Side-chain swaps in a minibinder against a DUF4468 domain-containing protein

The target, a DUF4468 domain-containing protein, is represented by this sequence: MKRLLTFTLLVFLSLFAFAQQKPEPFGLKLGISTKEETMNVIAKEGGRVVDSGYKVIKGDVVNPNVEGVVVRRLPVDNLVSATFWFFKGKLYKIEYLFPLSMEKEEFYMVYEQLKKKYGNPRRYVRPYLADGIAEWNFGDVRMSLIAPWVSRSMYLIYEHTPTAREVERSDQEVFDKETAKPKRGL

The starting design is a helical minibinder of 89 residues: DPDEEALERFLRFVRRLVRDFEAALAASGASPDSRMGRRLRFLRALLRWLENDGRGGVEELSPADRRFLAIVMEDIFPEVLRAIERRRR

Folding the sequences together gives this model.
Amino acid sequence: MKRLLTFTLLVFLSLFAFAQQKPEPFGLKLGISTKEETMNVIAKEGGRVVDSGYKVIKGDVVNPNVEGVVVRRLPVDNLVSATFWFFKGKLYKIEYLFPLSMEKEEFYMVYEQLKKKYGNPRRYVRPYLADGIAEWNFGDVRMSLIAPWVSRSMYLIYEHTPTAREVERSDQEVFDKETAKPKRGL
Amino acid sequence: DPDEEALERFLRFVRRLVRDFEAALAASGASPDSRMGRRLRFLRALLRWLENDGRGGVEELSPADRRFLAIVMEDIFPEVLRAIERRRR
């Protein structure tokens, strides 16, 4: 009886600790939310689309399966812009752009907010003598705060990692298909 | 002059980075060819270039590192580059 109750409590505590909450910026679910749902959320939050288009890969080849939408005015403190990336109409990546001073204060400010909300990162490198990196894994979602050692910009990236691998394959497939075509004028 | 103030702040910052990289490299025992050692070499060249009003001091940098210096000055810190260009006249 007591050992069964202890086992049940340990299993419960393990499940609770392992079921860490995935980041869902503005309620958006990486790998699930559609482009239409994402655009509705952007509008609701007062965001302004300032650019959009298909991903350009090497050789100026366009991948029509991957679309980016650049947005400003979202209610995130000190945000310069956000880019929302879609693969076949599903949101898989959000890139926030923040200003970064030489002292890197902006990195530490955002880092402490993320740490308070999500706990300790899996990987932490201070942005002084090296590139600043704080990385959290939530199963199939990775959240990364990146402050290059020489930059005026800092990035917060949310990525659905299985879809990101599909995008890499799609990029290669599209590139191979385009380079197999006969060149005009040859 | 805002560009001159930016250059002065940037110089103080680069000098501090050079000192701290030197101390960190010495304390770690890392090779001069490590990432830390290569970054220190870049920062030393950048500092020489800045202190010589953008005239030389980068001969030891690889072509890739010279391109990176150009990116740093042209794209990241253009106000500093403008101040250097004014001093060059």

The site lies on target loops and comprises M102, the stretch Y128, L129, A130 and D131, and the stretch W149, V150, S151 and R152. It thus offers aromatic and aliphatic surfaces alongside a charge of each sign. All structures and effects on binding described here are computed predictions, not laboratory measurements. Each step makes one or more swaps in the working design, the best binder so far.

1. The binder swaps F42D and E79D are made together. F42, in helix 2, only grazes target W149, while E79, in helix 4, forms a salt bridge with target R152. Introducing the pair brings a predicted decline in binding, and the starting design stays. The variant cannot be placed reliably on the target. A carboxylate may be ill suited beside the tryptophan, or the shorter acid may reach R152 less easily, but the two effects cannot be separated.

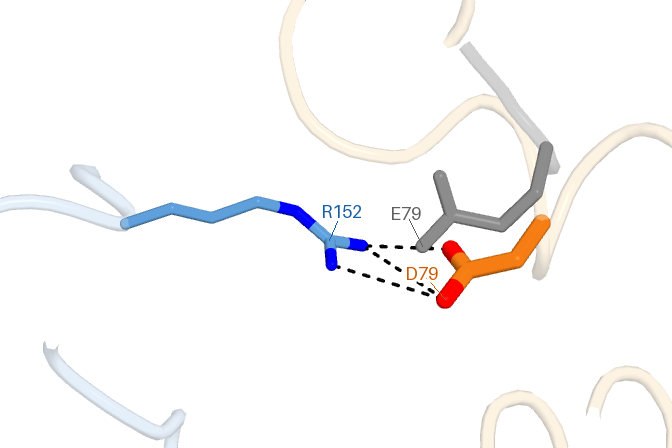
Binder swap E79D beside target R152, with the old side chain in gray, the new one in orange and the target in blue. Here and below, any dashes link polar atoms that lie close in one sampled model; the description keeps to bonds found in a majority of the models.

2. R9I replaces a helix 1 arginine that has only marginal contact with target M102. The R9I variant is predicted to lose affinity and is set aside. No dependable binding arrangement emerges, and so faint an original contact does little to explain the loss.

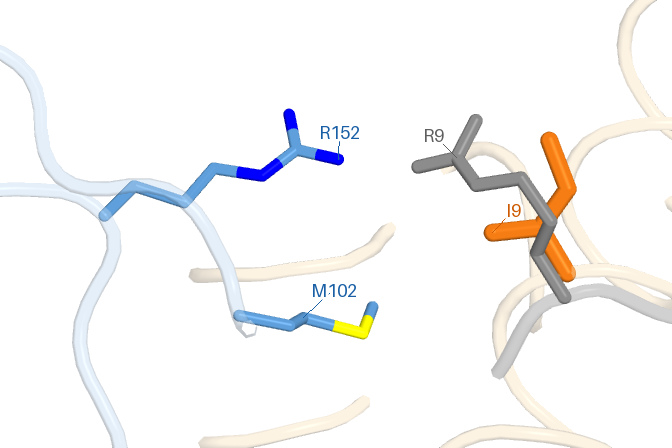
Binder swap R9I with target M102 and R152.

3. L17V shortens a helix 1 residue that rests against target Y128, and I76E charges a helix 3 residue that lies on target V150, S151 and R152. Once both are introduced, the modelled interaction weakens, so neither is kept. The new contacts are uncertain. Lost nonpolar packing at either position could be responsible, despite the nearby positive charge that the glutamate might have exploited.

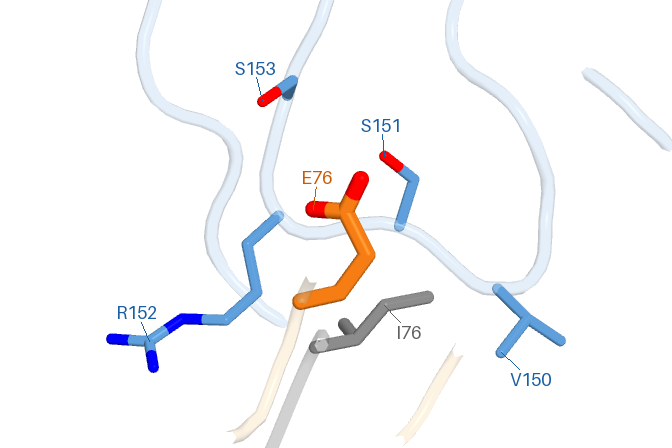
Binder swap I76E with target V150, S151, R152 and S153.

4. D20R and R39E reverse two binder charges. D20, in helix 1, lies against target Y128 and hydrogen-bonds to it, while R39, in helix 2, forms a salt bridge with target D131 and leans on W149. The double reversal yields a decline in computed binding and is dropped. The binder's position is unresolved. Repulsion between E39 and target D131 is plausible, as is loss of the bond to Y128.

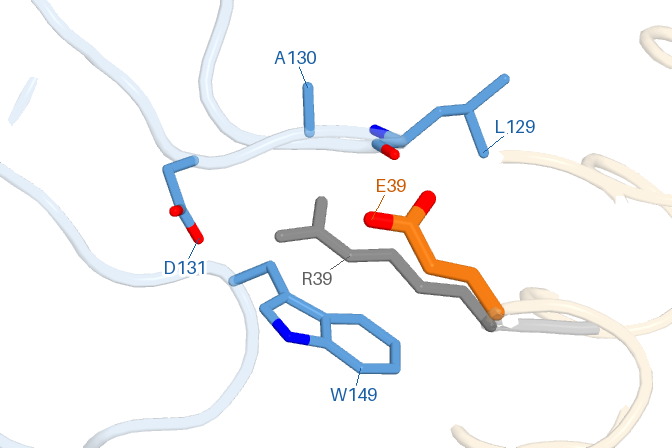
Binder swap R39E, laid onto the earlier design's pose, with target L129, A130, D131 and W149.

5. F10D puts an acid in place of a helix 1 ring that touches target M102. This variant is expected to lose affinity, and the starting design again stands. No trustworthy complex is obtained. Aspartate is a poor partner for methionine and tends to destabilize helices, either of which may matter here.

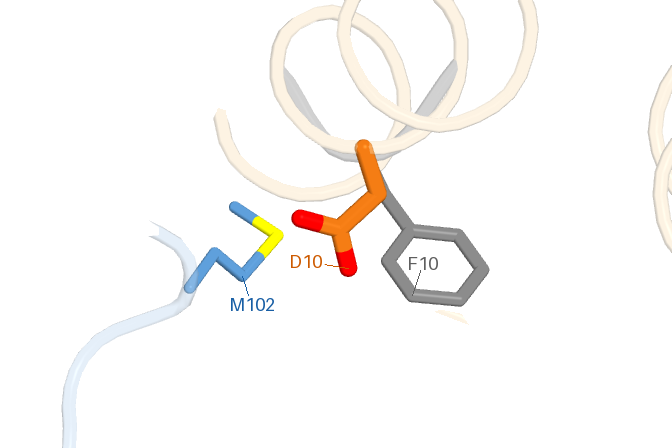
Binder swap F10D, superimposed on the earlier design's pose, with target M102.

6. R9W changes the binder arginine that brushes target M102. Once it is introduced, the predicted interaction strengthens, and the variant becomes the working design. W9 now packs against M102, while binder F10 loses that contact. Binder F13 also reaches target Y128, and binder F68 reaches target W149. The broad indole may cover the methionine in a way isoleucine cannot, although the gain could also stem from the shifts elsewhere.

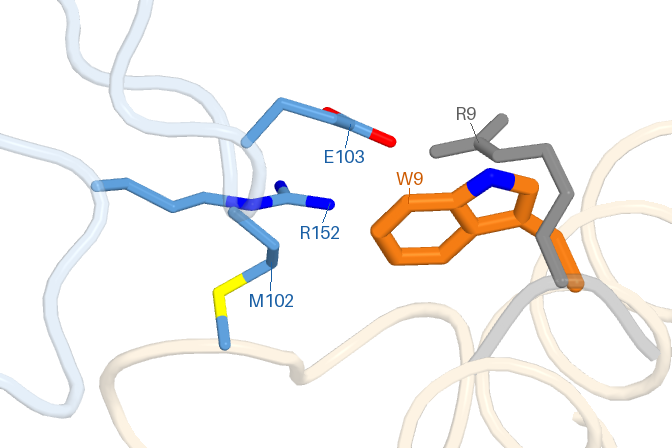
Binder swap R9W with target M102, E103 and R152.

7. R39F removes an arginine that, in the working design, hydrogen-bonds to the backbone of target L129, pairs with D131 and lies against W149. The result is a large decline in predicted binding, and R39 is retained. The variant has no well-defined placement. A phenyl ring might still meet the tryptophan, but it can supply neither polar interaction, which probably accounts for the loss.

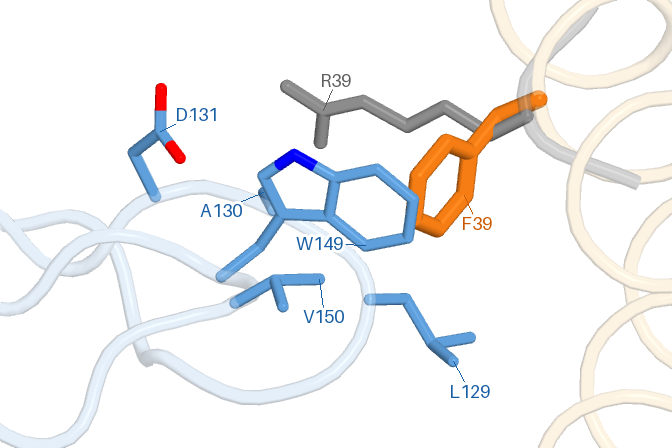
Binder swap R39F, laid onto the earlier design's pose, with target L129, A130, D131, W149 and V150.

8. L43Q places an amide where a helix 2 leucine presses on target W149. The L43Q variant loses a great deal of computed affinity and is discarded. Its contacts cannot be read with confidence, but the likely cost is a polar group in the nonpolar surroundings of the tryptophan ring.

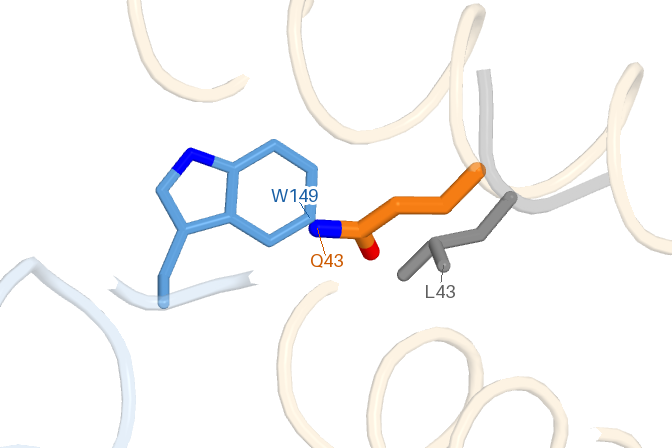
Binder swap L43Q with target W149.

9. L17Q makes the same chemical change in helix 1, at the leucine that touches target Y128. With it in place, the modelled interaction strengthens, and the swap is carried forward alongside R9W. Q17 hydrogen-bonds to target W149. Binder D20 gains contact with target L129, while binder F13 leaves Y128. Glutamine seems to have the reach and polarity to find a partner here, which would repay the cost of burying an amide.

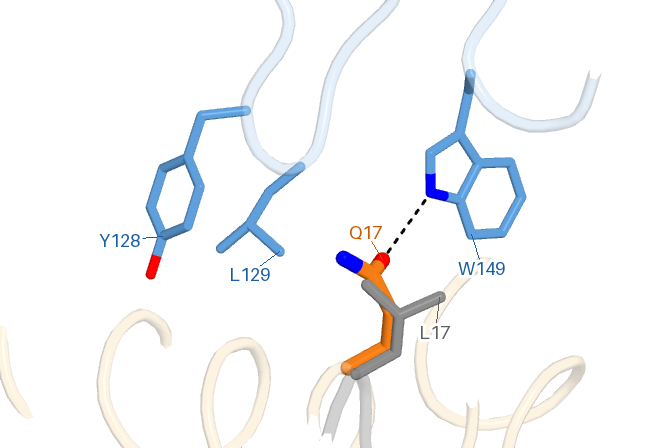
Binder swap L17Q with target Y128, L129 and W149.

10. R39M substitutes a long, neutral side chain for the arginine that now pairs with target D131 and rests on W149. Introducing it produces a steep fall in expected binding, so the working design is unchanged. No reliable bound arrangement is found. Length and flexibility apparently cannot stand in for arginine's charged, hydrogen-bonding tip.

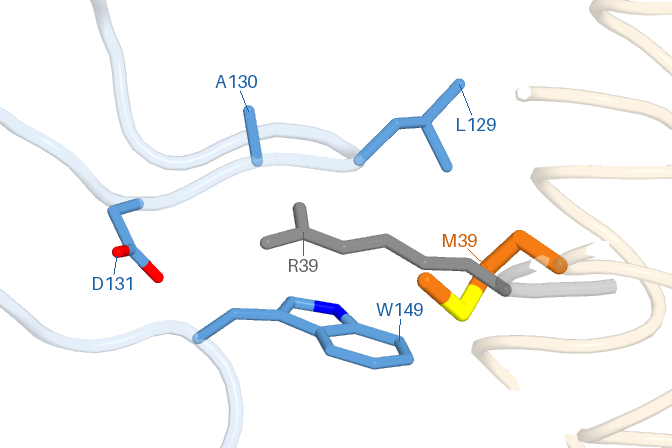
Binder swap R39M with target L129, A130, D131 and W149.

11. This step combines W9R, L69F and E79D. Binder W9 covers target M102, L69 in helix 3 has no persistent target contact, and E79 pairs with target R152. The triple variant is predicted to gain affinity and becomes the working design. The restored R9 only skims M102, F69 makes no lasting contact, and D79 keeps the salt bridge. These contacts do not explain the gain, and no single swap can be credited. They do suggest that W9 is dispensable here and that the shorter acid of step 1 can reach R152.

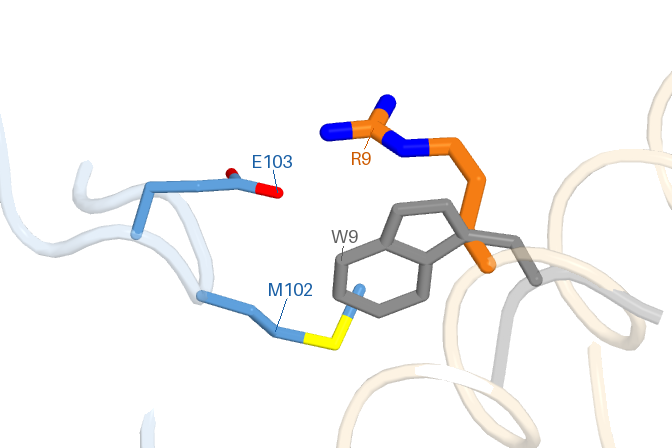
Binder swap W9R with target M102 and E103.

12. Q17N, R39E and F68I come together. Binder Q17 hydrogen-bonds to target W149 and the backbone of Y128. Binder R39 bonds to the backbone of target L129 and touches W149, and binder F68, in helix 3, lies on target W149 and V150. Once all three are introduced, the computed interaction weakens sharply, and none is kept. The resulting geometry is uncertain. A shorter amide, a reversed charge and a lost ring could each disturb the grip around W149.

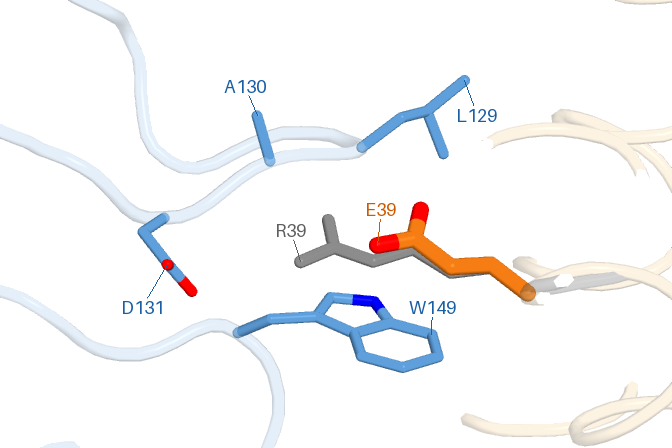
Binder swap R39E, superimposed on the earlier design's pose, with target L129, A130, D131 and W149.

13. R39F is made in the present working design, where the arginine bonds to the backbone of target L129 and meets W149. Predicted binding declines greatly, and the swap is rejected. As in step 7, no convincing complex forms. The arginine shows no steady salt bridge in this background, so its value may extend to hydrogen bonding as well as charge.

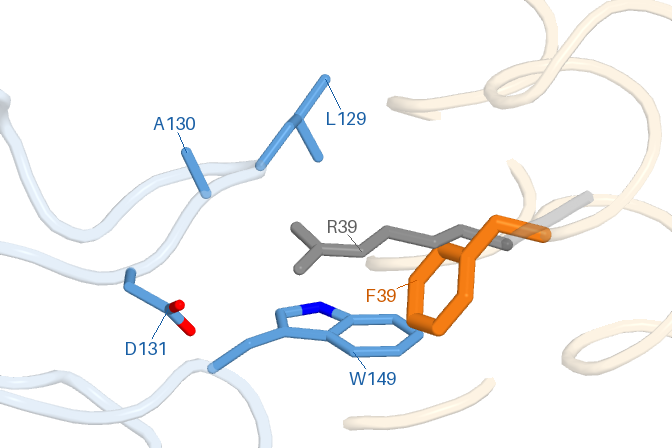
Binder swap R39F, laid onto the earlier design's pose, with target L129, A130, D131 and W149.

14. V18I and L25I alter two helix 1 residues, neither in sustained contact with the target. The variant gains modelled affinity, and both swaps enter the working design. Neither isoleucine engages the target steadily, so the contacts offer no explanation. Better packing within the binder is one possibility.

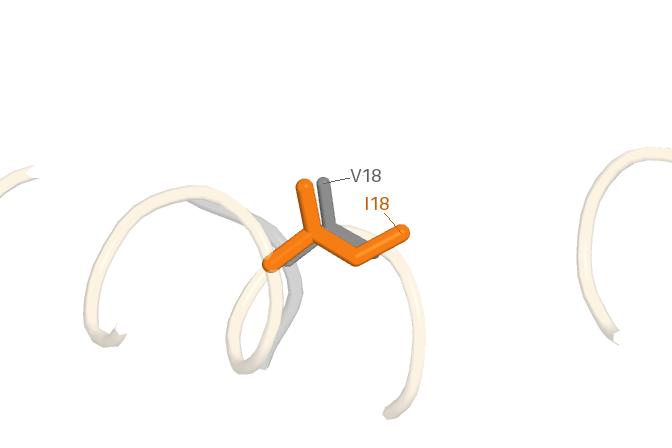
Binder swap V18I, with no target residue close enough to be drawn.

15. A24Y enlarges a helix 1 residue that just reaches target L129. R39V shortens the arginine that here bonds to the backbone of target L129, pairs with D131 and lies on W149. Once both are introduced, the predicted interaction weakens greatly, and the working design stands. Y24 packs against L129 and V39 still touches W149, but the arginine's polar bonds are gone. Binder D20 also loses contact with L129, as do binder F42 and F68 with W149. Given the earlier swaps at position 39, R39V is the likelier cause, though the tyrosine may contribute.

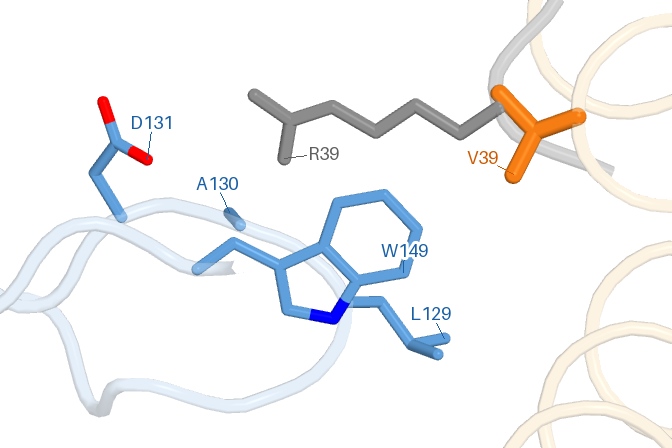
Binder swap R39V with target L129, A130, D131 and W149.

The best design is that of step 14, which differs from the start by L17Q, V18I, L25I, L69F and E79D. It is predicted to bind far better than the starting design, and its interface is modelled with confidence. Its sequence is: DPDEEALERFLRFVRRQIRDFEAAIAASGASPDSRMGRRLRFLRALLRWLENDGRGGVEELSPADRRFFAIVMEDIFPDVLRAIERRRR

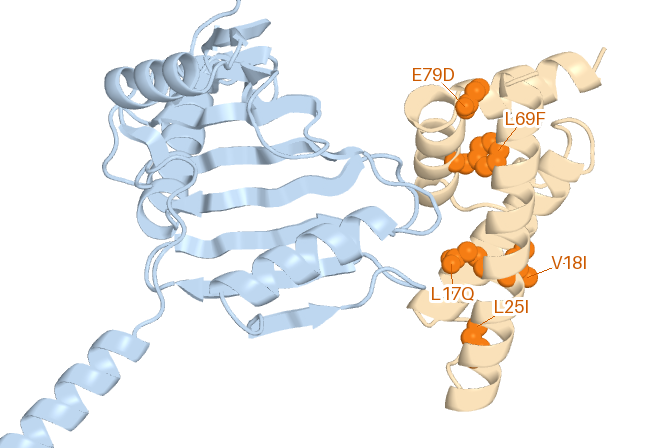
The final complex, with the target in pale blue, the binder in pale orange and the side chains that differ from the start as orange spheres.

The predictions favor a binder that surrounds target W149 and its neighbors with nonpolar side chains. Binder F21, F42, L43 and F68 all meet the tryptophan, with F21 extending to target L129, and F68 and V72 covering target V150. Binder F13 and F77 lie against target M102. Binder I76 rests on target S151 and R152 and makes a backbone hydrogen bond with the latter.

Polar groups are favored where they have a partner. The best-supported case is arginine at binder position 39, which can engage target D131, the L129 backbone and W149 at once. Glutamine at 17 bonds to target W149 and the Y128 backbone, aspartate at 20 bonds to target Y128, and either acid at 79 pairs with target R152.

The predictions argue against replacing R39, even with a large hydrophobic residue, and against glutamine at 43, aspartate at 10 or isoleucine at 9. Acids at 42 or 76, shorter residues at 17, arginine at 20, tyrosine at 24 and isoleucine at 68 are suspect, but appear only in combination with other swaps. Hydrophobic swaps at positions without steady target contact also merit exploration, since the pair at 18 and 25 improves predicted binding without adding a contact.